The target is the DUF4286 domain-containing protein from Sphingobacterium.

Target sequence: MYLYNISIIIEESQHHALFSWVQQSWIPTLPADTKLLKMVNSPHEGYTYCIQLIVNDEQQIQHFQSEHISSLQAHIAQHHSEKAFIFDSVMQYL

Starting minibinder sequence: SRNMTPAQRRLRRRKLLRMGRFAFDQAINTFLALNPKLAKDGDVVAELEKQKEEALKEFERLLKEGDIDAFVKDLTVKNQTIYVFFYA

The predicted pose of the binder on its target:
Amino acid sequence: MYLYNISIIIEESQHHALFSWVQQSWIPTLPADTKLLKMVNSPHEGYTYCIQLIVNDEQQIQHFQSEHISSLQAHIAQHHSEKAFIFDSVMQYL
Amino acid sequence: SRNMTPAQRRLRRRKLLRMGRFAFDQAINTFLALNPKLAKDGDVVAELEKQKEEALKEFERLLKEGDIDAFVKDLTVKNQTIYVFFYA
Repeated sequence: MYLYNISIIIEESQHHALFSWVQQSWIPTLPADTKLLKMVNSPHEGYTYCIQLIVNDEQQIQHFQSEHISSLQAHIAQHHSEKAFIFDSVMQYL
Repeated sequence: SRNMTPAQRRLRRRKLLRMGRFAFDQAINTFLALNPKLAKDGDVVAELEKQKEEALKEFERLLKEGDIDAFVKDLTVKNQTIYVFFYA
């Protein structure tokens, strides 16, 4: 069993445009059990959101990456280059 | 861009490392909040912090060596795996 966490870090100048697209266009395409979180107290510049899901095997992570992370990354590269960033982490429950 | 000065590249690298550290701290803190028994195990917490520092050191290495493209990093320690993706 795995926790897949995606951090989206958005510079203030890009926040309204990118997060509007994330909420309106990207989030609706995700599995229903996906969680969206906003960091309340970020010590870093800009805004940070986390997408989280728990899955039973790594193939479910690879599928999520190919179907959903790739489209987010492509959108950021096209519209928000160098102003928004994605960091992923995968942790296994022991 | 591709035409950044050495000083601009160093500044960008420091900014990305700071963002990466924050992202990995958040991932670990979220994991421990969901698993409170593990959060009280000092050996588990120390191992997660060690894996984080190793991932950030490898991320810094990749930032210094070339273009900042998407990459996958696998850290496997006693059935633990940390994948790190970065997208510019």

Binding has not been measured here, and every structure and outcome below comes from computational prediction.

## R12T

What happens when R12, in the binder's first helix, becomes threonine?

Prediction: R12T is predicted to be harmless, with no gain either. Arginine forms a salt bridge with target E82, whereas the short, uncharged threonine makes no lasting contact, and the binder shifts on the target. That salt bridge appears dispensable here. The starting design remains the running best.

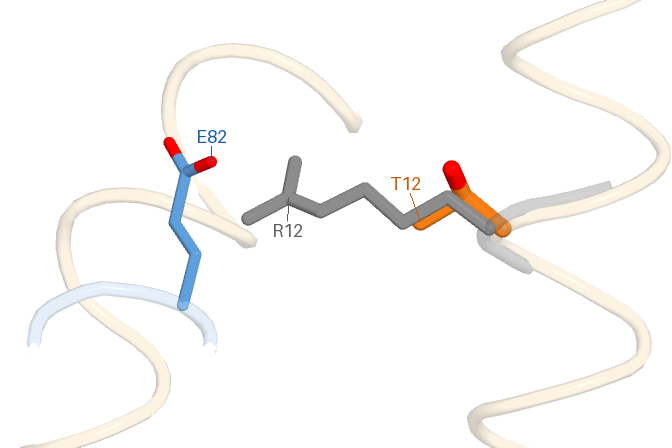
R12T beside target E82, with the old side chain in gray, the new one in orange and the target in blue. These views use one predicted model apiece and draw its polar contacts as dashes; the text counts only contacts that most of the models share.

## A27I

How does isoleucine fare in place of A27, in the binder's first helix?

Prediction: A27I is predicted to be harmful. Alanine rests against target N5, but with isoleucine the binder can no longer be placed reliably on the target. A branched, hydrophobic side chain may be too bulky beside this polar strand residue. A27 stays.

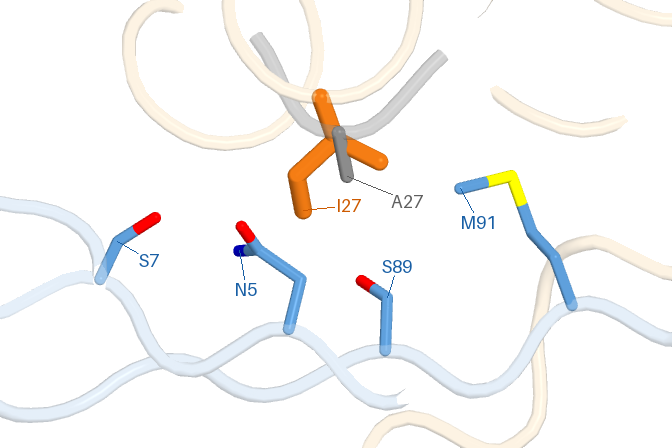
A27I with target N5, S7, S89 and M91.

## N35I

What if the binder's loop residue N35 becomes isoleucine?

Prediction: This mutation is predicted to be harmful and is dropped. N35 lies against target Y93, while the variant yields no dependable arrangement of the two proteins. The loop may need asparagine's polarity or its tolerance of unusual backbone angles, though there are no new contacts to test that idea against.

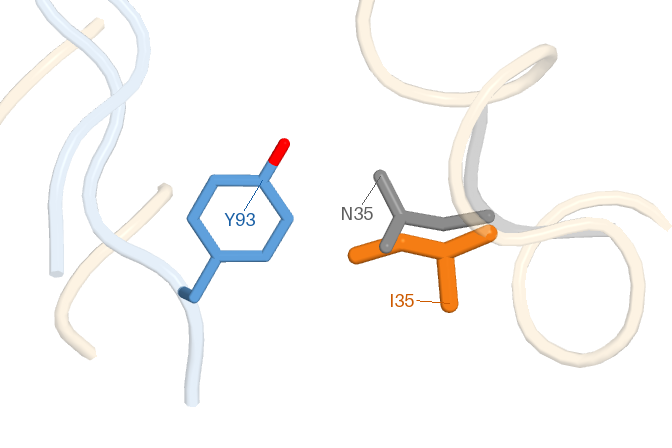
N35I near target Y93, with the variant superimposed on the earlier design's pose.

## Y87F

What does removing the hydroxyl from Y87, on the binder's second strand, do?

Prediction: The effect of Y87F is predicted to be harmful. Tyrosine touches target I69, Q73 and I86, and its backbone hydrogen-bonds to that of target I86. Phenylalanine keeps the ring, yet the binder's placement becomes uncertain. The hydroxyl may suit this partly polar patch, but the starting contacts do not explain the loss. Tyrosine is retained.

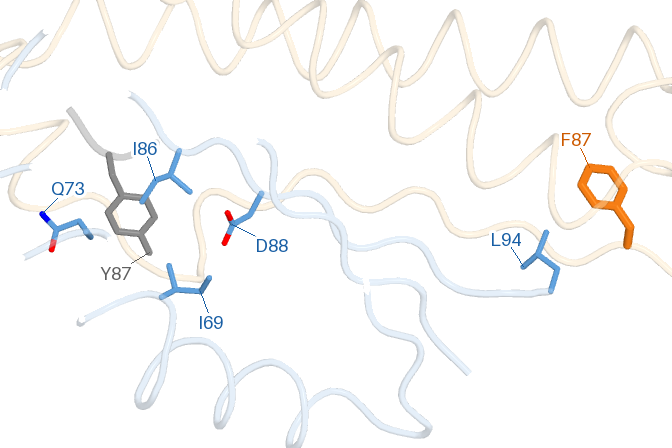
Y87F overlaid on the earlier design's pose, with target I69, Q73, I86, D88 and L94.

## Q26N

How does the design respond when Q26, in the binder's first helix, is shortened to asparagine?

Prediction: Q26N is predicted to be harmful, so glutamine stays. Q26 reaches target M39, whereas the variant has no trustworthy docked position. Both side chains end in an amide, which suggests that the reach given by glutamine's extra methylene matters.

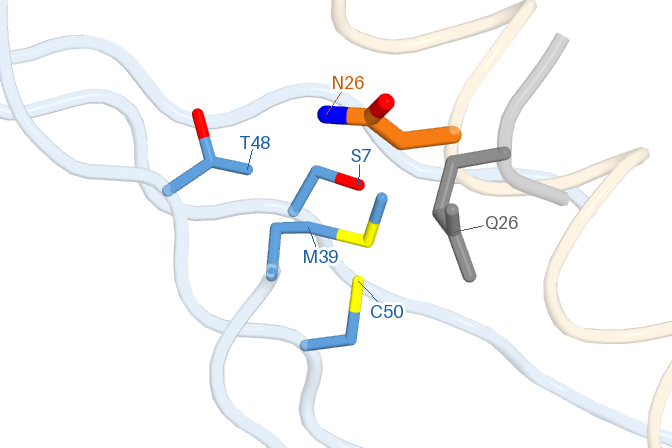
Q26N among target S7, M39, T48 and C50.

## A27Y

What comes of putting tyrosine at the binder's A27?

Prediction: A27Y is predicted to be harmful. The modelled complex, in which alanine meets target N5, again becomes unreliable. A branched side chain and an aromatic one both fare worse than alanine, so limited room between helix and sheet is the likely cause. The running best is unchanged.

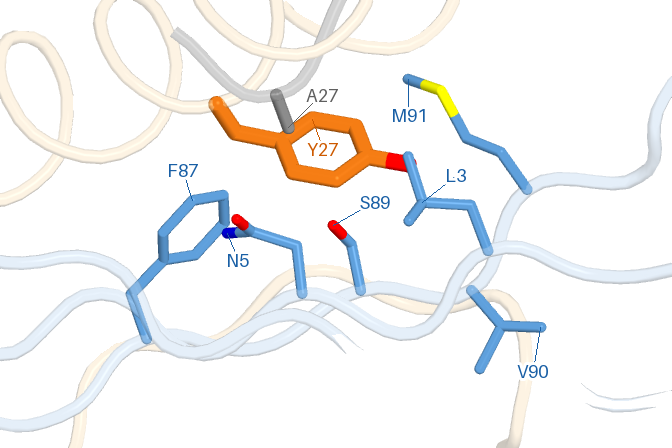
A27Y with target L3, N5, F87, S89, V90 and M91.

## F86M

What happens if methionine replaces F86 on the binder's second strand?

Prediction: The swap is predicted to be harmless, but brings no advantage and is not kept. Phenylalanine touches target F85 and F87, and methionine only the latter. As the binder shifts, its K15 gains contacts with target E82 and F85, and its M19 trades target F87 for H44. Binder F22 and F24 lose target S42 and F87, respectively. These changes may roughly cancel.

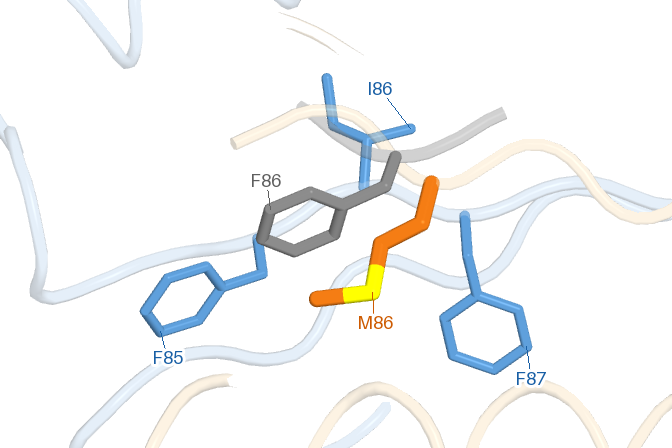
The binder's F86M beside target F85, I86 and F87.

## L16A

What is the effect of trimming L16, in the binder's first helix, to alanine?

Prediction: L16A is predicted to be harmful. Leucine sits against the ring of target F85, and without it no convincing complex emerges. Alanine's methyl group is probably too short to maintain this hydrophobic contact. The starting design is still the running best.

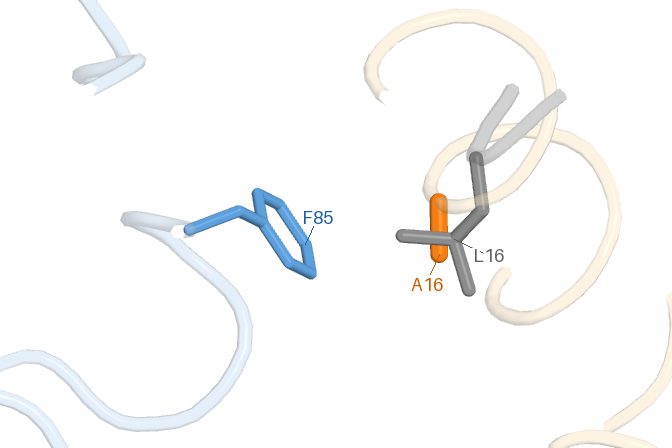
L16A next to target F85.

## Y83R

How does arginine compare with Y83 on the binder's second strand?

Prediction: Y83R is predicted to be very helpful, and the variant becomes the running best. Tyrosine hydrogen-bonds to target E58 and leans on both E58 and V90. Arginine forms a salt bridge with E58, and its backbone hydrogen-bonds to that of target V90. Complementary charge and better strand pairing plausibly account for the large gain.

The binder also shifts. Its K15 now meets target F85 and the backbone of target E82, and its F22 reaches target I9. Binder M19 and F24 leave target F87, and binder A27 leaves target N5.

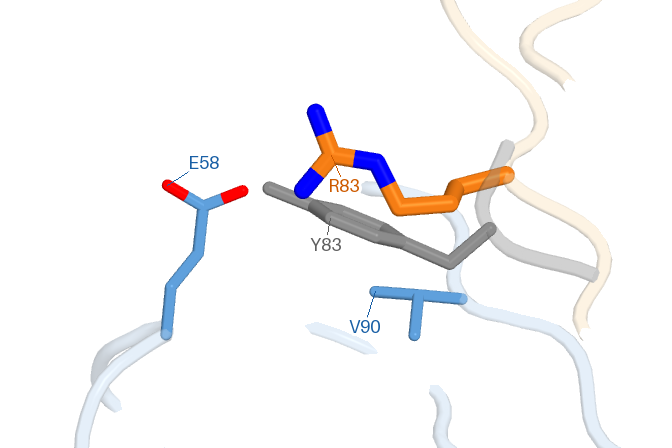
Y83R with target E58 and V90.

## F86W

With R83 in place, what does tryptophan do at the binder's F86?

Prediction: F86W is predicted to be harmful and is set aside. Phenylalanine only grazes target F85, I86 and F87, while tryptophan settles against target F87. Binder M19 regains that ring and binder M4 reaches target E82, but binder F22, Q26 and Y87 all lose contact with target F87. The larger indole may disturb how the rest of the binder fits around it.

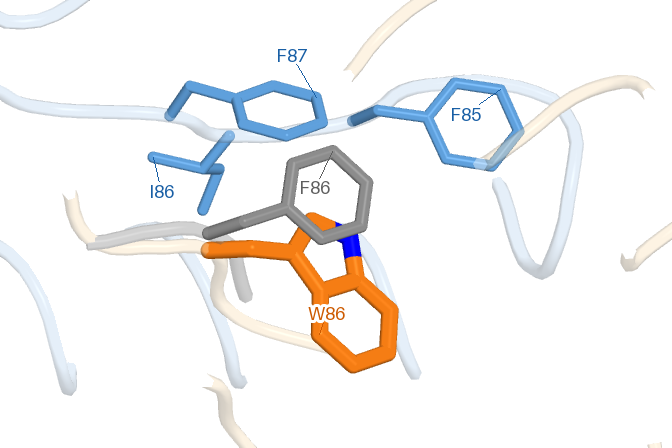
The binder's F86W alongside target F85, I86 and F87.

## M19V

What if M19, in the binder's first helix, becomes valine?

Prediction: This mutation is predicted to be helpful, and it joins Y83R in the running best. Methionine contacts target I9 and F85. Valine keeps only F85, but binder Q26 gains a hydrogen bond to target N5. A more compact side chain may let the helix sit better against the sheet, with the benefit appearing two turns away.

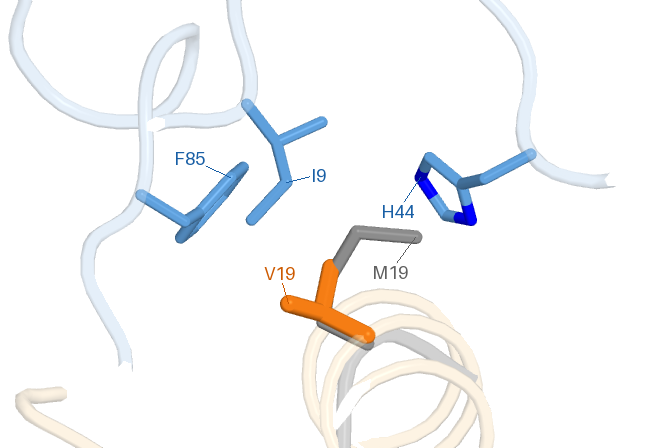
M19V with target I9, H44 and F85.

## F86I

How does the design fare with isoleucine at the binder's F86?

Prediction: F86I is predicted to be helpful and is carried forward with Y83R and M19V. Old and new side chains alike just brush target I86 and F87, so their own contacts do not explain the gain. Elsewhere, binder M4 picks up target E82 and binder V19 picks up target I9. Beta-branched residues favor strands, so isoleucine may steady the strand that pairs with the target.

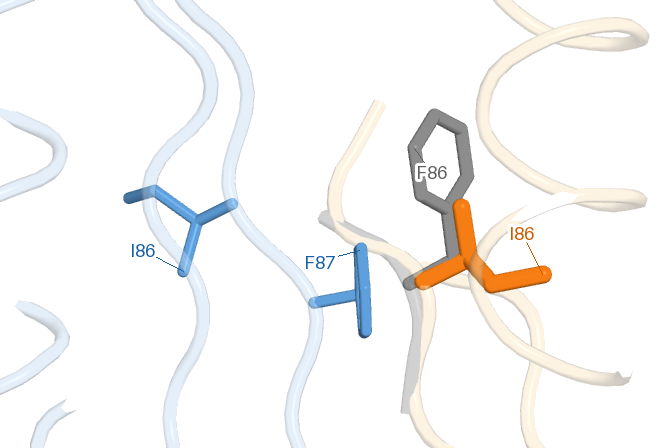
The binder's F86I near target I86 and F87.

## A23I

What follows when A23, in the binder's first helix, is changed to isoleucine?

Prediction: A23I is predicted to be very harmful, and alanine stays. Isoleucine keeps alanine's contact with target F87 and adds target I9, while binder Q26 gains target M39. However, binder M4, V19 and F22 lose target E82, I9 and F87, respectively. The added bulk probably wedges the helix out of position, making a contact at its neighbors' expense.

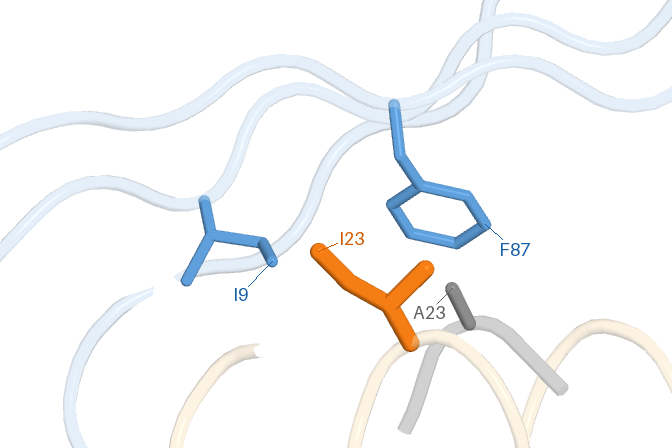
A23I with target I9 and F87.

## F22T

What does exchanging F22 for threonine do in the binder's first helix?

Prediction: The exchange is predicted to be harmless, leaving the running best as it is. Phenylalanine spreads over target I9, M39, P43, H44, T48 and F87. Threonine retains I9, H44 and F87 from that set and adds a hydrogen bond to H44. This polar interaction may make up for the smaller hydrophobic surface.

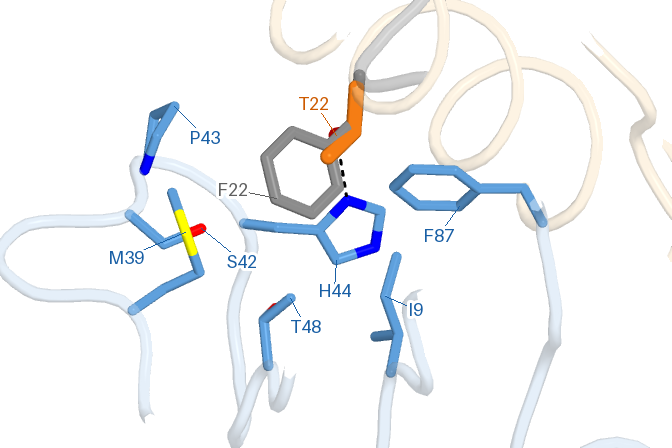
F22T among target I9, M39, S42, P43, H44, T48 and F87.

## F31Y

What happens when F31, late in the binder's first helix, gains a hydroxyl?

Prediction: F31Y is predicted to be neutral and is not adopted. Either ring lies against target M91, and the hydroxyl finds no steady partner on the target. The shared aromatic ring seems to do the work.

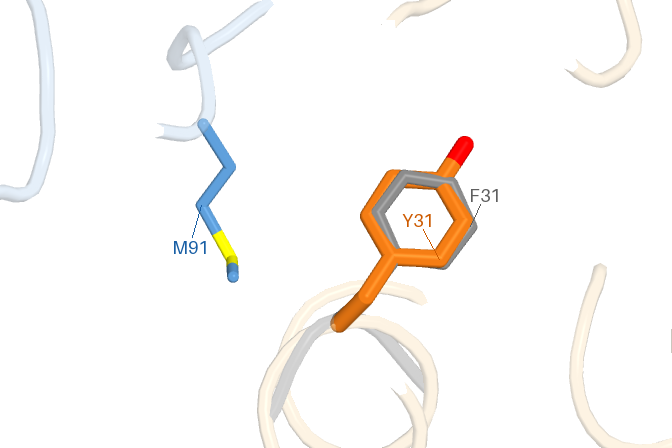
F31Y beside target M91.

## V19A

How does alanine compare with the valine now at binder position 19?

Prediction: V19A is predicted to be harmless, though no improvement, so valine remains. Valine touches target I9 and F85, and alanine only F85. Since valine outperforms methionine and alanine roughly matches valine, compactness appears to matter more here than reaching target I9.

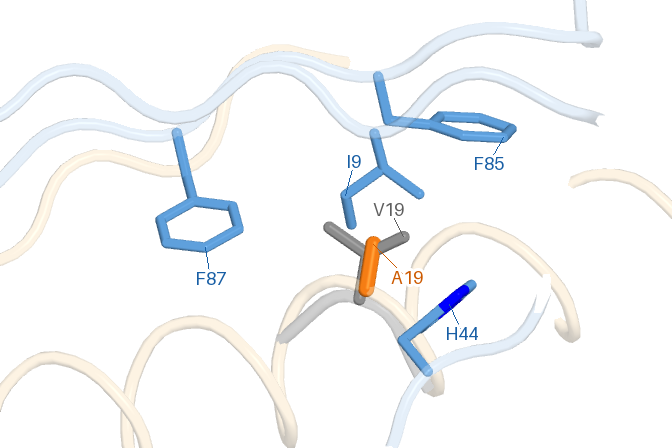
V19A with target I9, H44, F85 and F87.

## R2M

What if R2, in the loop at the binder's N-terminus, becomes methionine?

Prediction: R2M is predicted to make no real difference and is not kept. Neither side chain stays in contact with the target, which is probably why removing the charge matters so little.

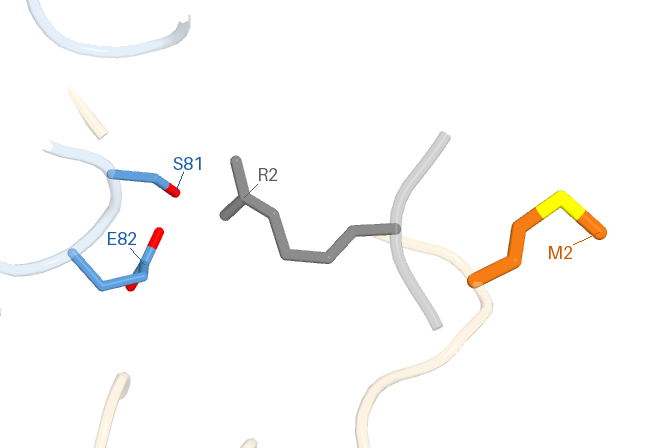
R2M with target S81 and E82.

## The resulting design

The best design overall carries M19V, Y83R and F86I, and is predicted to be far better than the start.

Its sequence: SRNMTPAQRRLRRRKLLRVGRFAFDQAINTFLALNPKLAKDGDVVAELEKQKEEALKEFERLLKEGDIDAFVKDLTVKNQTIRVFIYA

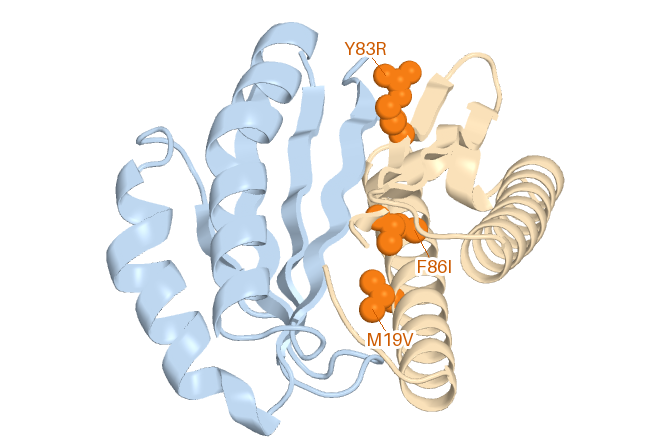
The whole final complex, with the target in pale blue, the binder in pale orange and the side chains that differ from the start as orange spheres.

## What does this target want from a binder?

The predictions favor a strand that pairs with the target's sheet and a helix that lies across it. On the strand, binder R83, F85 and Y87 make backbone hydrogen bonds to target V90, D88 and I86, respectively. Position 83 does best with positively charged arginine opposite target E58. Binder position 87 favors tyrosine, which in the final model also hydrogen-bonds to target Q65 and D88. Binder position 86 has little direct contact and prefers isoleucine to an aromatic ring.

Along the helix, the predictions favor hydrophobic side chains sized to fit over target I9, F85 and F87: leucine at 16, valine or alanine at 19, and alanine at 23. Binder position 22 accepts phenylalanine or threonine, and position 31 accepts phenylalanine or tyrosine against target M91. Glutamine suits binder position 26, where it hydrogen-bonds to target N5 and S7. Binder K15 forms a salt bridge with target E11, although no variant tests its importance.

The changes to avoid, according to the predictions, are extra bulk at binder position 23 or 27, shorter side chains at 16 or 26, isoleucine at 35, tryptophan at 86 and loss of the hydroxyl at 87.